Mutations in a minibinder designed against a plant kinase

The target is mitogen-activated protein kinase kinase kinase 20-like, from Impatiens glandulifera.

Target sequence: MAVKSAEYENSSSLLHERDILSKFKECPHIIRLYGYDFTVEGTNCFTNIFLEYASGGTLHDRIQSSKTSKYNGISEIEAKEYTLSILKGLRYIHESGYVHCDIKPENILMVDEKAKIGDFGMTIQPFNLPGMTLGTPHYMPPETLNDGEYDTSTDIWALGFSFFEMITSNRNGNAKI

Starting binder: MSEEEYKELAKELQEKVEELVEEGIKQGILTEKEAKQFRDLADLFKEFGGSVKVEPSFLDFLREYFEKFKK

A model of the two together, with the target as the first chain:
């Protein structure tokens, strides 16, 4: 079990993530929320959420590890399997009426060699998309970068770019996207 | 990365995208619209490396490329 914590004054994103994850019942492709509480330490109040432990770290960690080892990259079979698993999670999110908005390897958690979607702090409903920038520009499609448009296609594009990063992690040398 | 290495990577990415898309459609977890997004990304990656004078990041290339299509 993993714990995310924020001081009361800076807890709005964490509380949002809790609320979003509470709506997503047990989807095997999304990180599981086990519970939440509040703690007091001296005069400070903390919000805590309890999450499924990612025993394998993040997909980003896997990609970075392969860059330091010429022969231990993410295999093409693994890249396809992880991408298909994430797509199943995204279908659940999108069919529930939400867009994740921050799909990237740092937010894909490795649990028992399975890829699961995490970090729902920026997750919104498509019909309530603000005119402001969310997520990580490196992974945004042109319509999001230029026009601030967020739809289910925003998540699919980001996943495609992450797939390219996985494929390139297995190449000799410094091939990066 | 050499120009030749980039061309090989771009070709590989297009091939792997087709494998992913075929499996995703077969499993019913990808729509044709979503498959087009993956294919378009691979095509744009190939075009990025085809420019002799492209020194900006891939993101800057995409911004310039899509500005032409907005008009």
């Amino acid at each position: 079990m993993a714990v995310k914590s924020a001081e009361y004054e800076n807890s709005s994103s964490l509380l949002h993530e809790r609320d979003i994850l509470s709506k997503f019942k047990e989807c095997p492709h999304i990180i599981r929320l086990y519970g939440y509480d509040f703690t007091v330490e001296g005069t400070n109040c903390f919000t805590n959420i309890f999450l499924e432990y990612a025993s394998g770290g993040t997909l980003h960690d896997r990609i970075q590890s392969s860059k330091t080892s010429k022969y231990n990259g993410i295999s093409e079979i693994e890249a396809k399997e992880y991408t298909l698993s994430i797509l199943k999670g995204l279908r659940y999110i999108h069919e529930s009426g939400y867009v994740h908005c921050d799909i990237k390897p740092e937010n894909i958690l490795m649990v028992d060699e399975k890829a699961k979607i995490g970090d729902f702090g920026m997750t919104i409903q498509p019909f309530n998309l603000p005119g402001m920038t969310l997520g990580t520009p490196h992974y945004m499609p042109p319509e999001t970068l230029n026009d601030g448009e967020y739809d289910t296609s925003t998540d699919i594009w980001a996943l495609g770019f992450s797939f390219f990063e996985m494929i390139t992690s297995n190449r000799n040398g410094n091939a990066k996207i | 990365m050499s120009e030749e290495e980039y061309k090989e990577l771009a070709k590989e990415l297009q091939e792997k995208v087709e494998e992913l898309v075929e499996e995703g459609i077969k499993q019913g977890i990808l729509t044709e619209k979503e498959a087009k997004q993956f294919r378009d990304l691979a095509d744009l990656f190939k075009e990025f490396g085809g420019s002799v004078k492209v020194e900006p990041s891939f993101l800057d290339f995409l911004r310039e490329y899509f500005e032409k299509f907005k008009k």

All structures are computed, and every statement about binding rests on a prediction rather than a measurement.

The first design combines L20E and Q37M. Binder L20 rests against target T83, L84 and F163, while Q37 touches target S153 and I156 and hydrogen-bonds to the S153 backbone. Applied to the starting binder, the pair yields a far looser predicted complex, with no reliable placement on the target. A charge in a largely nonpolar patch is a plausible cause, as is the loss of the glutamine's hydrogen bond.

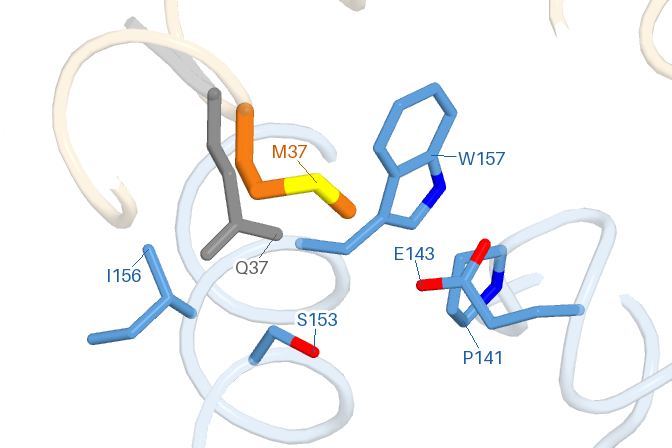
Q37M near target S153, I156 and W157, with the old side chain gray, the new one orange and target residues blue. These views use one predicted model apiece and draw its polar contacts as dashes; the text counts only contacts that most of the models share.

The next design carries E8R and F66M. Binder E8 has no persistent target contact, and F66 lies against target P142. This variant is predicted to bind worse than the parent sequence. R8 remains unengaged and M66 touches target P142 and N146, while binder F38 loses target L87. A flexible methionine may cover the proline less well than a flat ring.

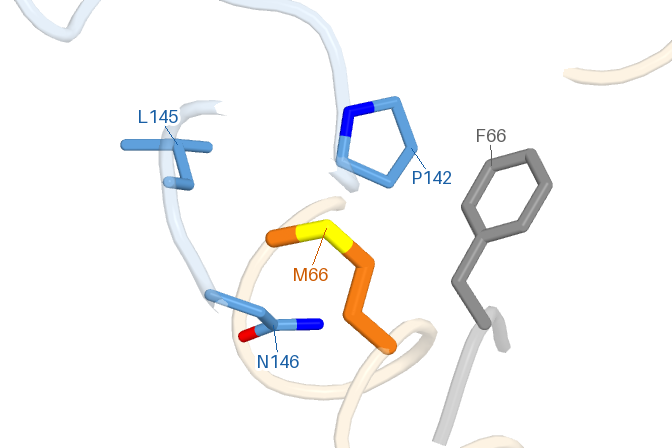
F66M beside target P142, L145 and N146.

V17A and I29F alter binder residues that touch target F163 and F164, and L84 and K88, respectively. Given both, the binder is expected to bind far worse. The model cannot settle on a bound arrangement. Alanine may leave a gap beside the target's rings, or phenylalanine may crowd the binder's loop.

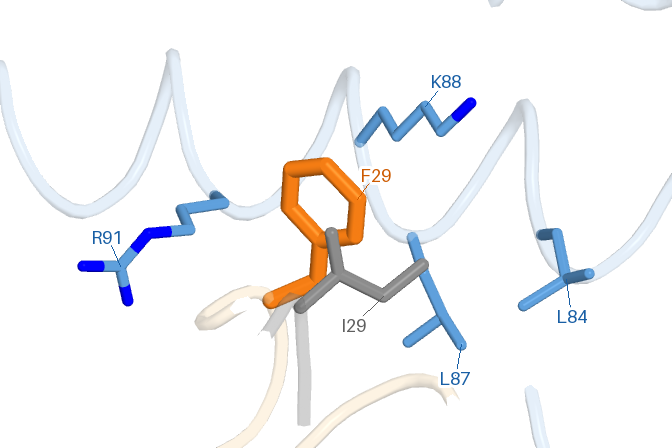
I29F with target L84, L87, K88 and R91.

F45Y and L59E replace binder residues that contact target I177 and H138, respectively. The predicted verdict is a gain, and this design becomes the parent sequence. Y45 only grazes target F164 and T168, and E59 only grazes K176. The binder shifts, bringing its F61 and L62 onto target F161 while its F58 moves from F161 to E165. The benefit may come from this reseating, since the new side chains contribute little directly.

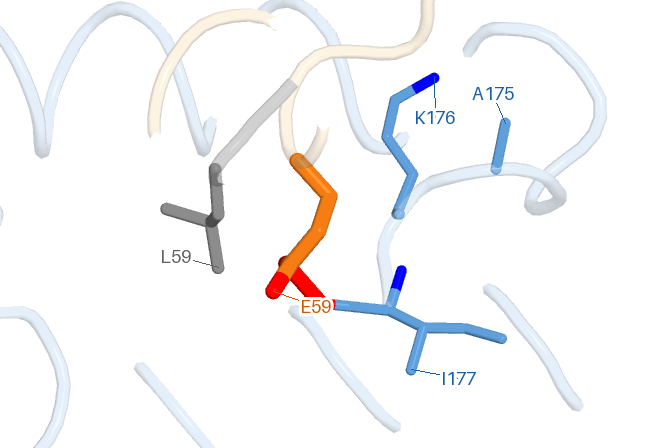
L59E near target A175, K176 and I177, with the earlier binder superposed on the variant's pose.

F38V and K70R follow. Binder F38 sits among target L87, I156, L159 and G160, whereas K70 now just brushes target N146. The mutations yield a far weaker predicted binder with no dependable pose. Valine probably leaves too much of the hydrophobic pocket empty, although its effect is not isolated.

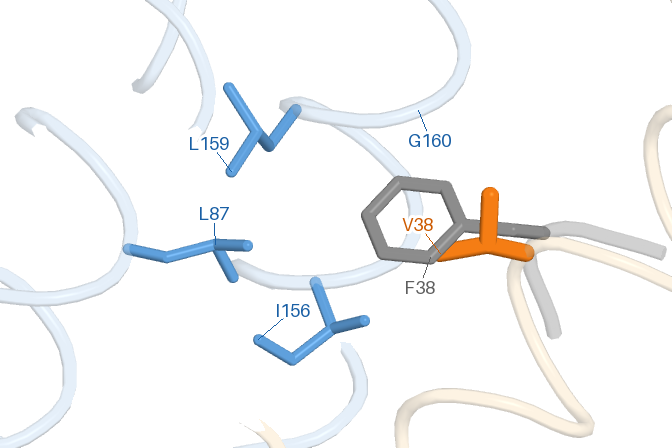
F38V amid target L87, I156, L159 and G160.

The next design pairs L41Y with L44F. Binder L41 contacts target W157, G160, F161 and F164, and L44 also meets W157. This variant is modelled as binding far worse. Both rings keep those partners, but the binder moves: its L13 leaves target I167 and T168, and its V17 leaves F164. The added bulk may pry the first helix away.

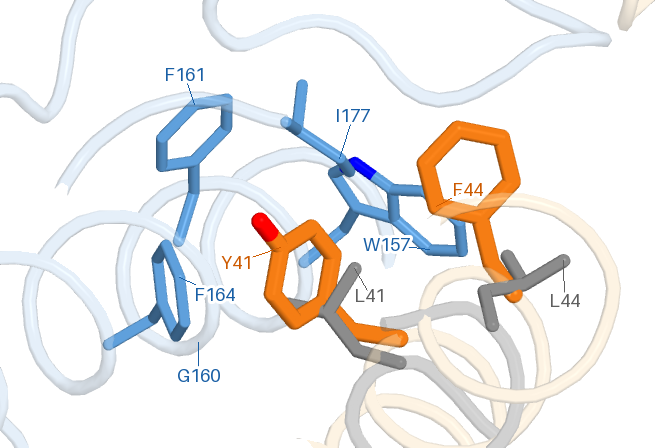
L41Y and L44F against target W157, G160, F161 and F164.

E5R changes a binder residue with no lasting contact, and F69I changes one that touches target P142 and hydrogen-bonds through its backbone to N146. With both, the binder is expected to bind worse. R5 skims target R171, a like charge. I69 keeps the old contacts and adds target L145, but binder Y65 loses hydrogen bonds to target W157 and the M140 backbone. The branched side chain may seat the third helix less well.

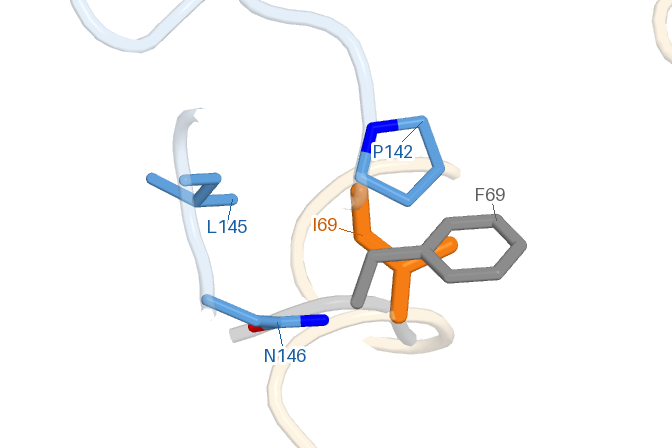
F69I beside target P142, L145 and N146.

L13W and F66E come next. In the parent sequence, binder L13 contacts target F164, I167 and T168, and F66 contacts P137, H138 and L145. The computed result is a large loss. W13 exchanges target T168 for F163, and E66 makes only a hydrogen bond to N146. The pose changes, and binder V17, L41 and A42 all lose target F164, suggesting that tryptophan crowds this cluster. The loss of the ring at 66 may add to the cost.

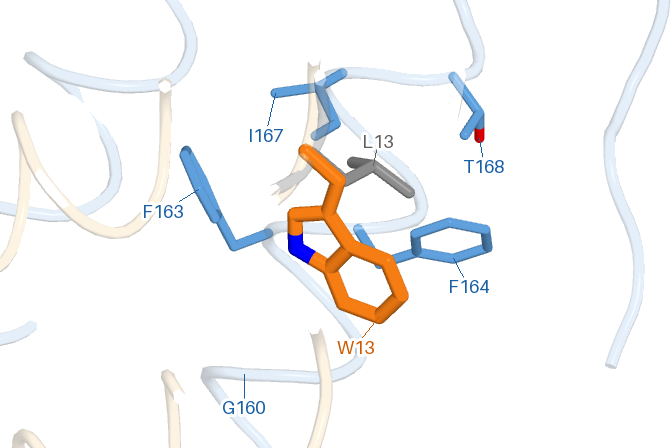
L13W among target F163, F164, I167 and T168.

Y65T and F69Y both alter the third helix. Binder Y65 lies against target W157 and F161 and hydrogen-bonds to W157 and M140, while F69 meets P142 and N146. Together they yield a looser predicted binder. T65 makes no stable contact, and Y69 keeps target P142 but loses the backbone bond to N146. Either change could be responsible.

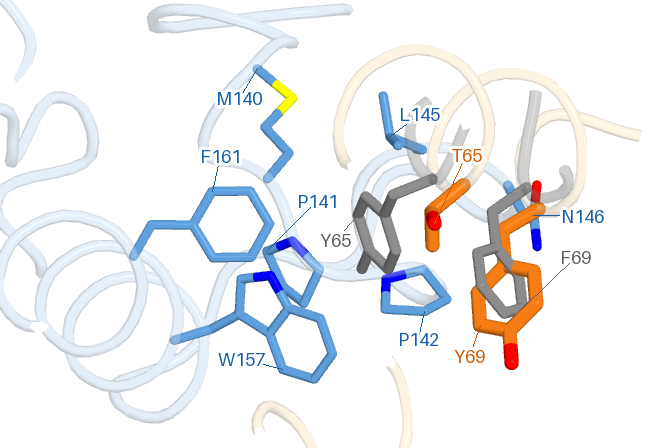
Y65T and F69Y near target M140, P142, N146 and W157.

L20M and E23V change neighbors on the first helix, where binder L20 touches target T83, L84 and F163, and E23 touches L84. The variant is predicted to bind far worse, and no trustworthy complex emerges. As both replacements are nonpolar, hydrophobicity alone seems insufficient: leucine's shape may matter, or valine may weaken the helix.

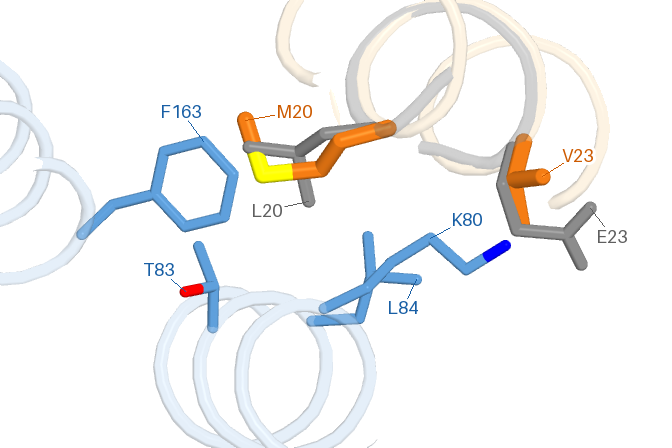
L20M and E23V with target K80, T83, L84 and F163.

F66R and F69L replace the binder rings facing target P137, H138 and L145, and P142 and N146, respectively. With these mutations, weaker binding is expected. R66 touches target L145 and hydrogen-bonds to the P137 backbone, while L69 retains only P142. Binder Y65 also loses its hydrogen bonds and its contact with target F161. This proline-rich surface appears to suit phenylalanine better.

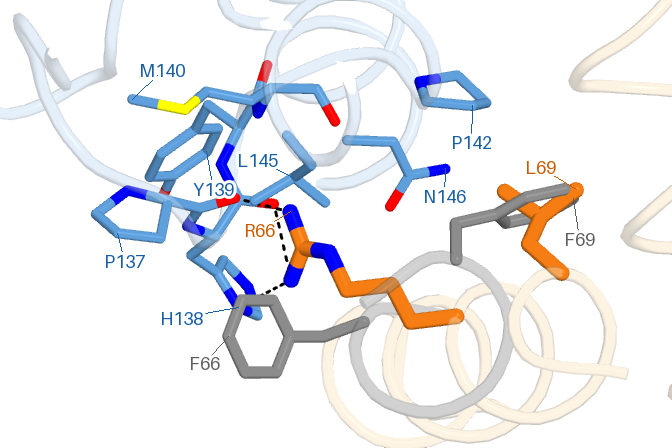
F66R and F69L near target P137, P142, L145 and N146.

L20K is combined with E34M. Binder L20 occupies the patch of target T83, L84 and F163, and E34 rests on target I156. The prediction is a large loss, without a credible bound structure. Glutamate, methionine and lysine at 20 have all accompanied this result, which points to a need for leucine, though each came with another mutation.

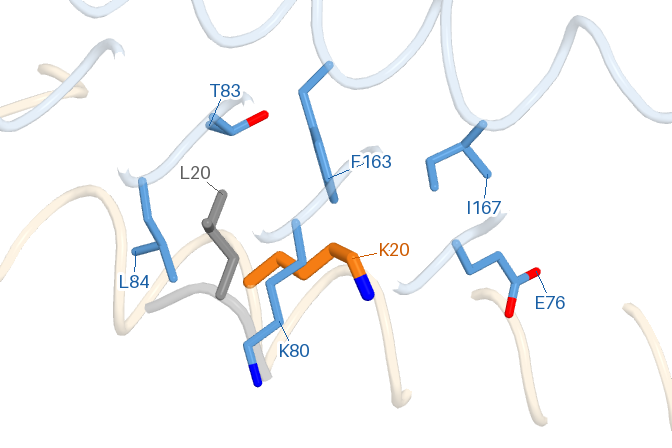
L20K near target T83, L84 and F163, with the variant superposed on the parent's pose.

The next design has G28N and E34D. The backbone of binder G28 hydrogen-bonds to target R91, and E34 touches target I156. The pair yields a binder predicted to be about equivalent to the parent sequence, which is retained. Both contacts persist, probably because neither a backbone bond nor this contact with I156 depends much on side-chain length.

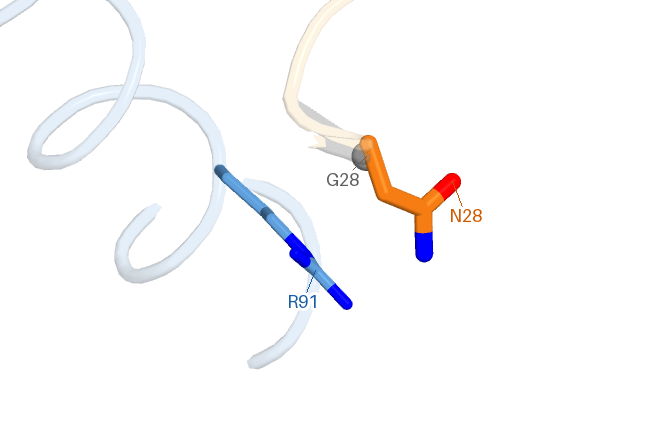
G28N beside target R91.

F38W and Y65H follow. Binder F38 occupies the pocket of target L87, I156, L159 and G160, and Y65 engages M140, W157 and F161. This variant is predicted to bind better and becomes the parent sequence. W38 gives up target L87 but keeps the other partners and hydrogen-bonds to the I156 backbone, while H65 has no regular contact. The binder shifts, and its E34 forms a salt bridge with target R91. Tryptophan, offering both bulk and a hydrogen-bond donor, is the likelier contributor, but it is not tested alone.

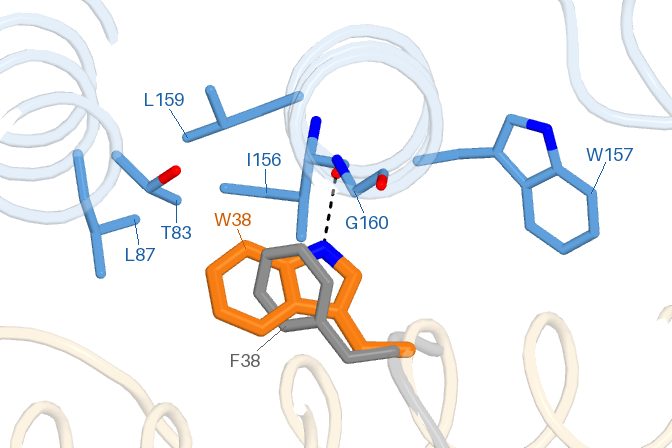
F38W amid target L87, I156, L159 and G160.

L30F and E34D are made in this background, where binder L30 touches target L87, and E34 touches I156 and pairs with R91. Given both, the binder is expected to bind far worse. F30 and D34 keep the nonpolar contacts, but the salt bridge disappears, as does the bond from binder Q37 to target S153. Aspartate, tolerated before the bridge existed, may be too short to form it; the bulk of F30 could also be at fault.

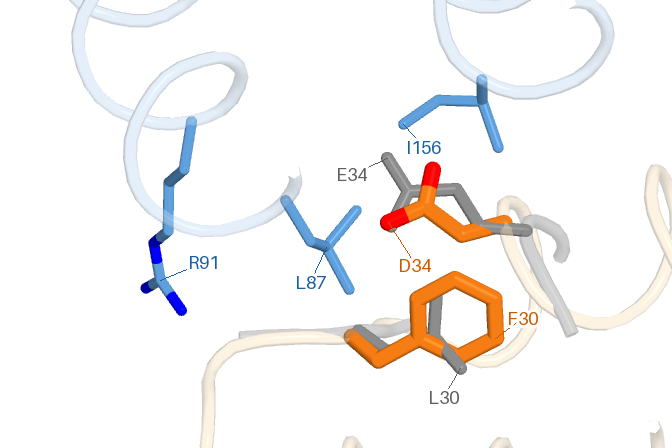
L30F and E34D with target L87, R91 and I156.

K16R is paired with I29W. Binder K16 touches target F163 and forms a salt bridge with E76, while I29 contacts L84, L87 and K88 and bonds through its backbone to R91. The modelled verdict is a large loss. R16 preserves the lysine's contacts, but W29 loses the bond to target R91, and binder Q37 and L41 lose target I156 and G160, respectively. As with I29F, a large ring may displace the loop.

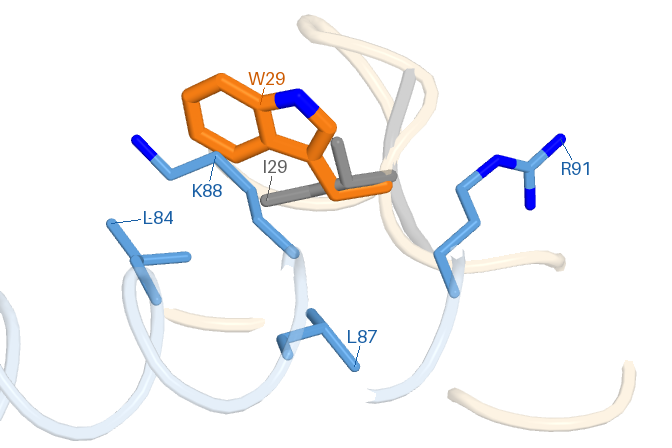
I29W with target L84, L87, K88 and R91.

The best design carries F38W, F45Y, L59E and Y65H and is predicted to bind far better than the starting binder.

Final binder: MSEEEYKELAKELQEKVEELVEEGIKQGILTEKEAKQWRDLADLYKEFGGSVKVEPSFEDFLREHFEKFKK

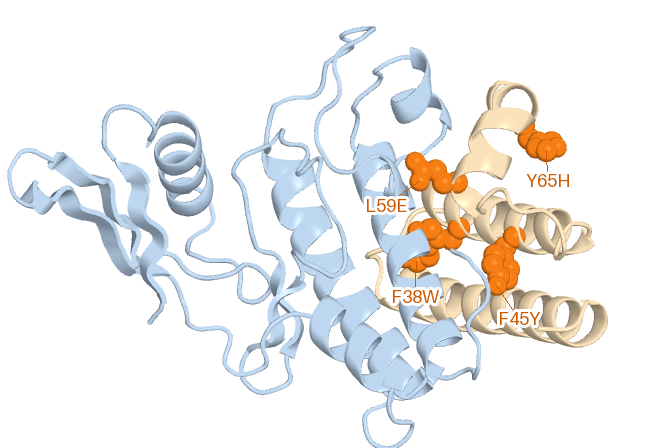
The final complex, with the target pale blue, the binder pale orange and side chains that differ from the start shown as orange spheres.

The predictions favor a closely fitted hydrophobic core, with the caveat that every mutation was tried as part of a pair. Binder L13, V17, L20 and L41 supply moderately sized aliphatic side chains to the surface around target F163 and F164, and I29 and L30 cover target L87. Position 38 suits a large aromatic, with tryptophan able to bond to the target I156 backbone, and phenylalanines at 66 and 69 suit the region around target P142. At the rim, the best model pairs binder K16, E34 and K70 with target E76, R91 and D147, respectively, and bonds Q37 to target S153. It also has tyrosine at 45, glutamate at 59 and histidine at 65. The predictions argue against replacing L20, shrinking positions 17 or 38, placing rings at 13, 29, 30 or 41, and shortening E34 once it reaches target R91.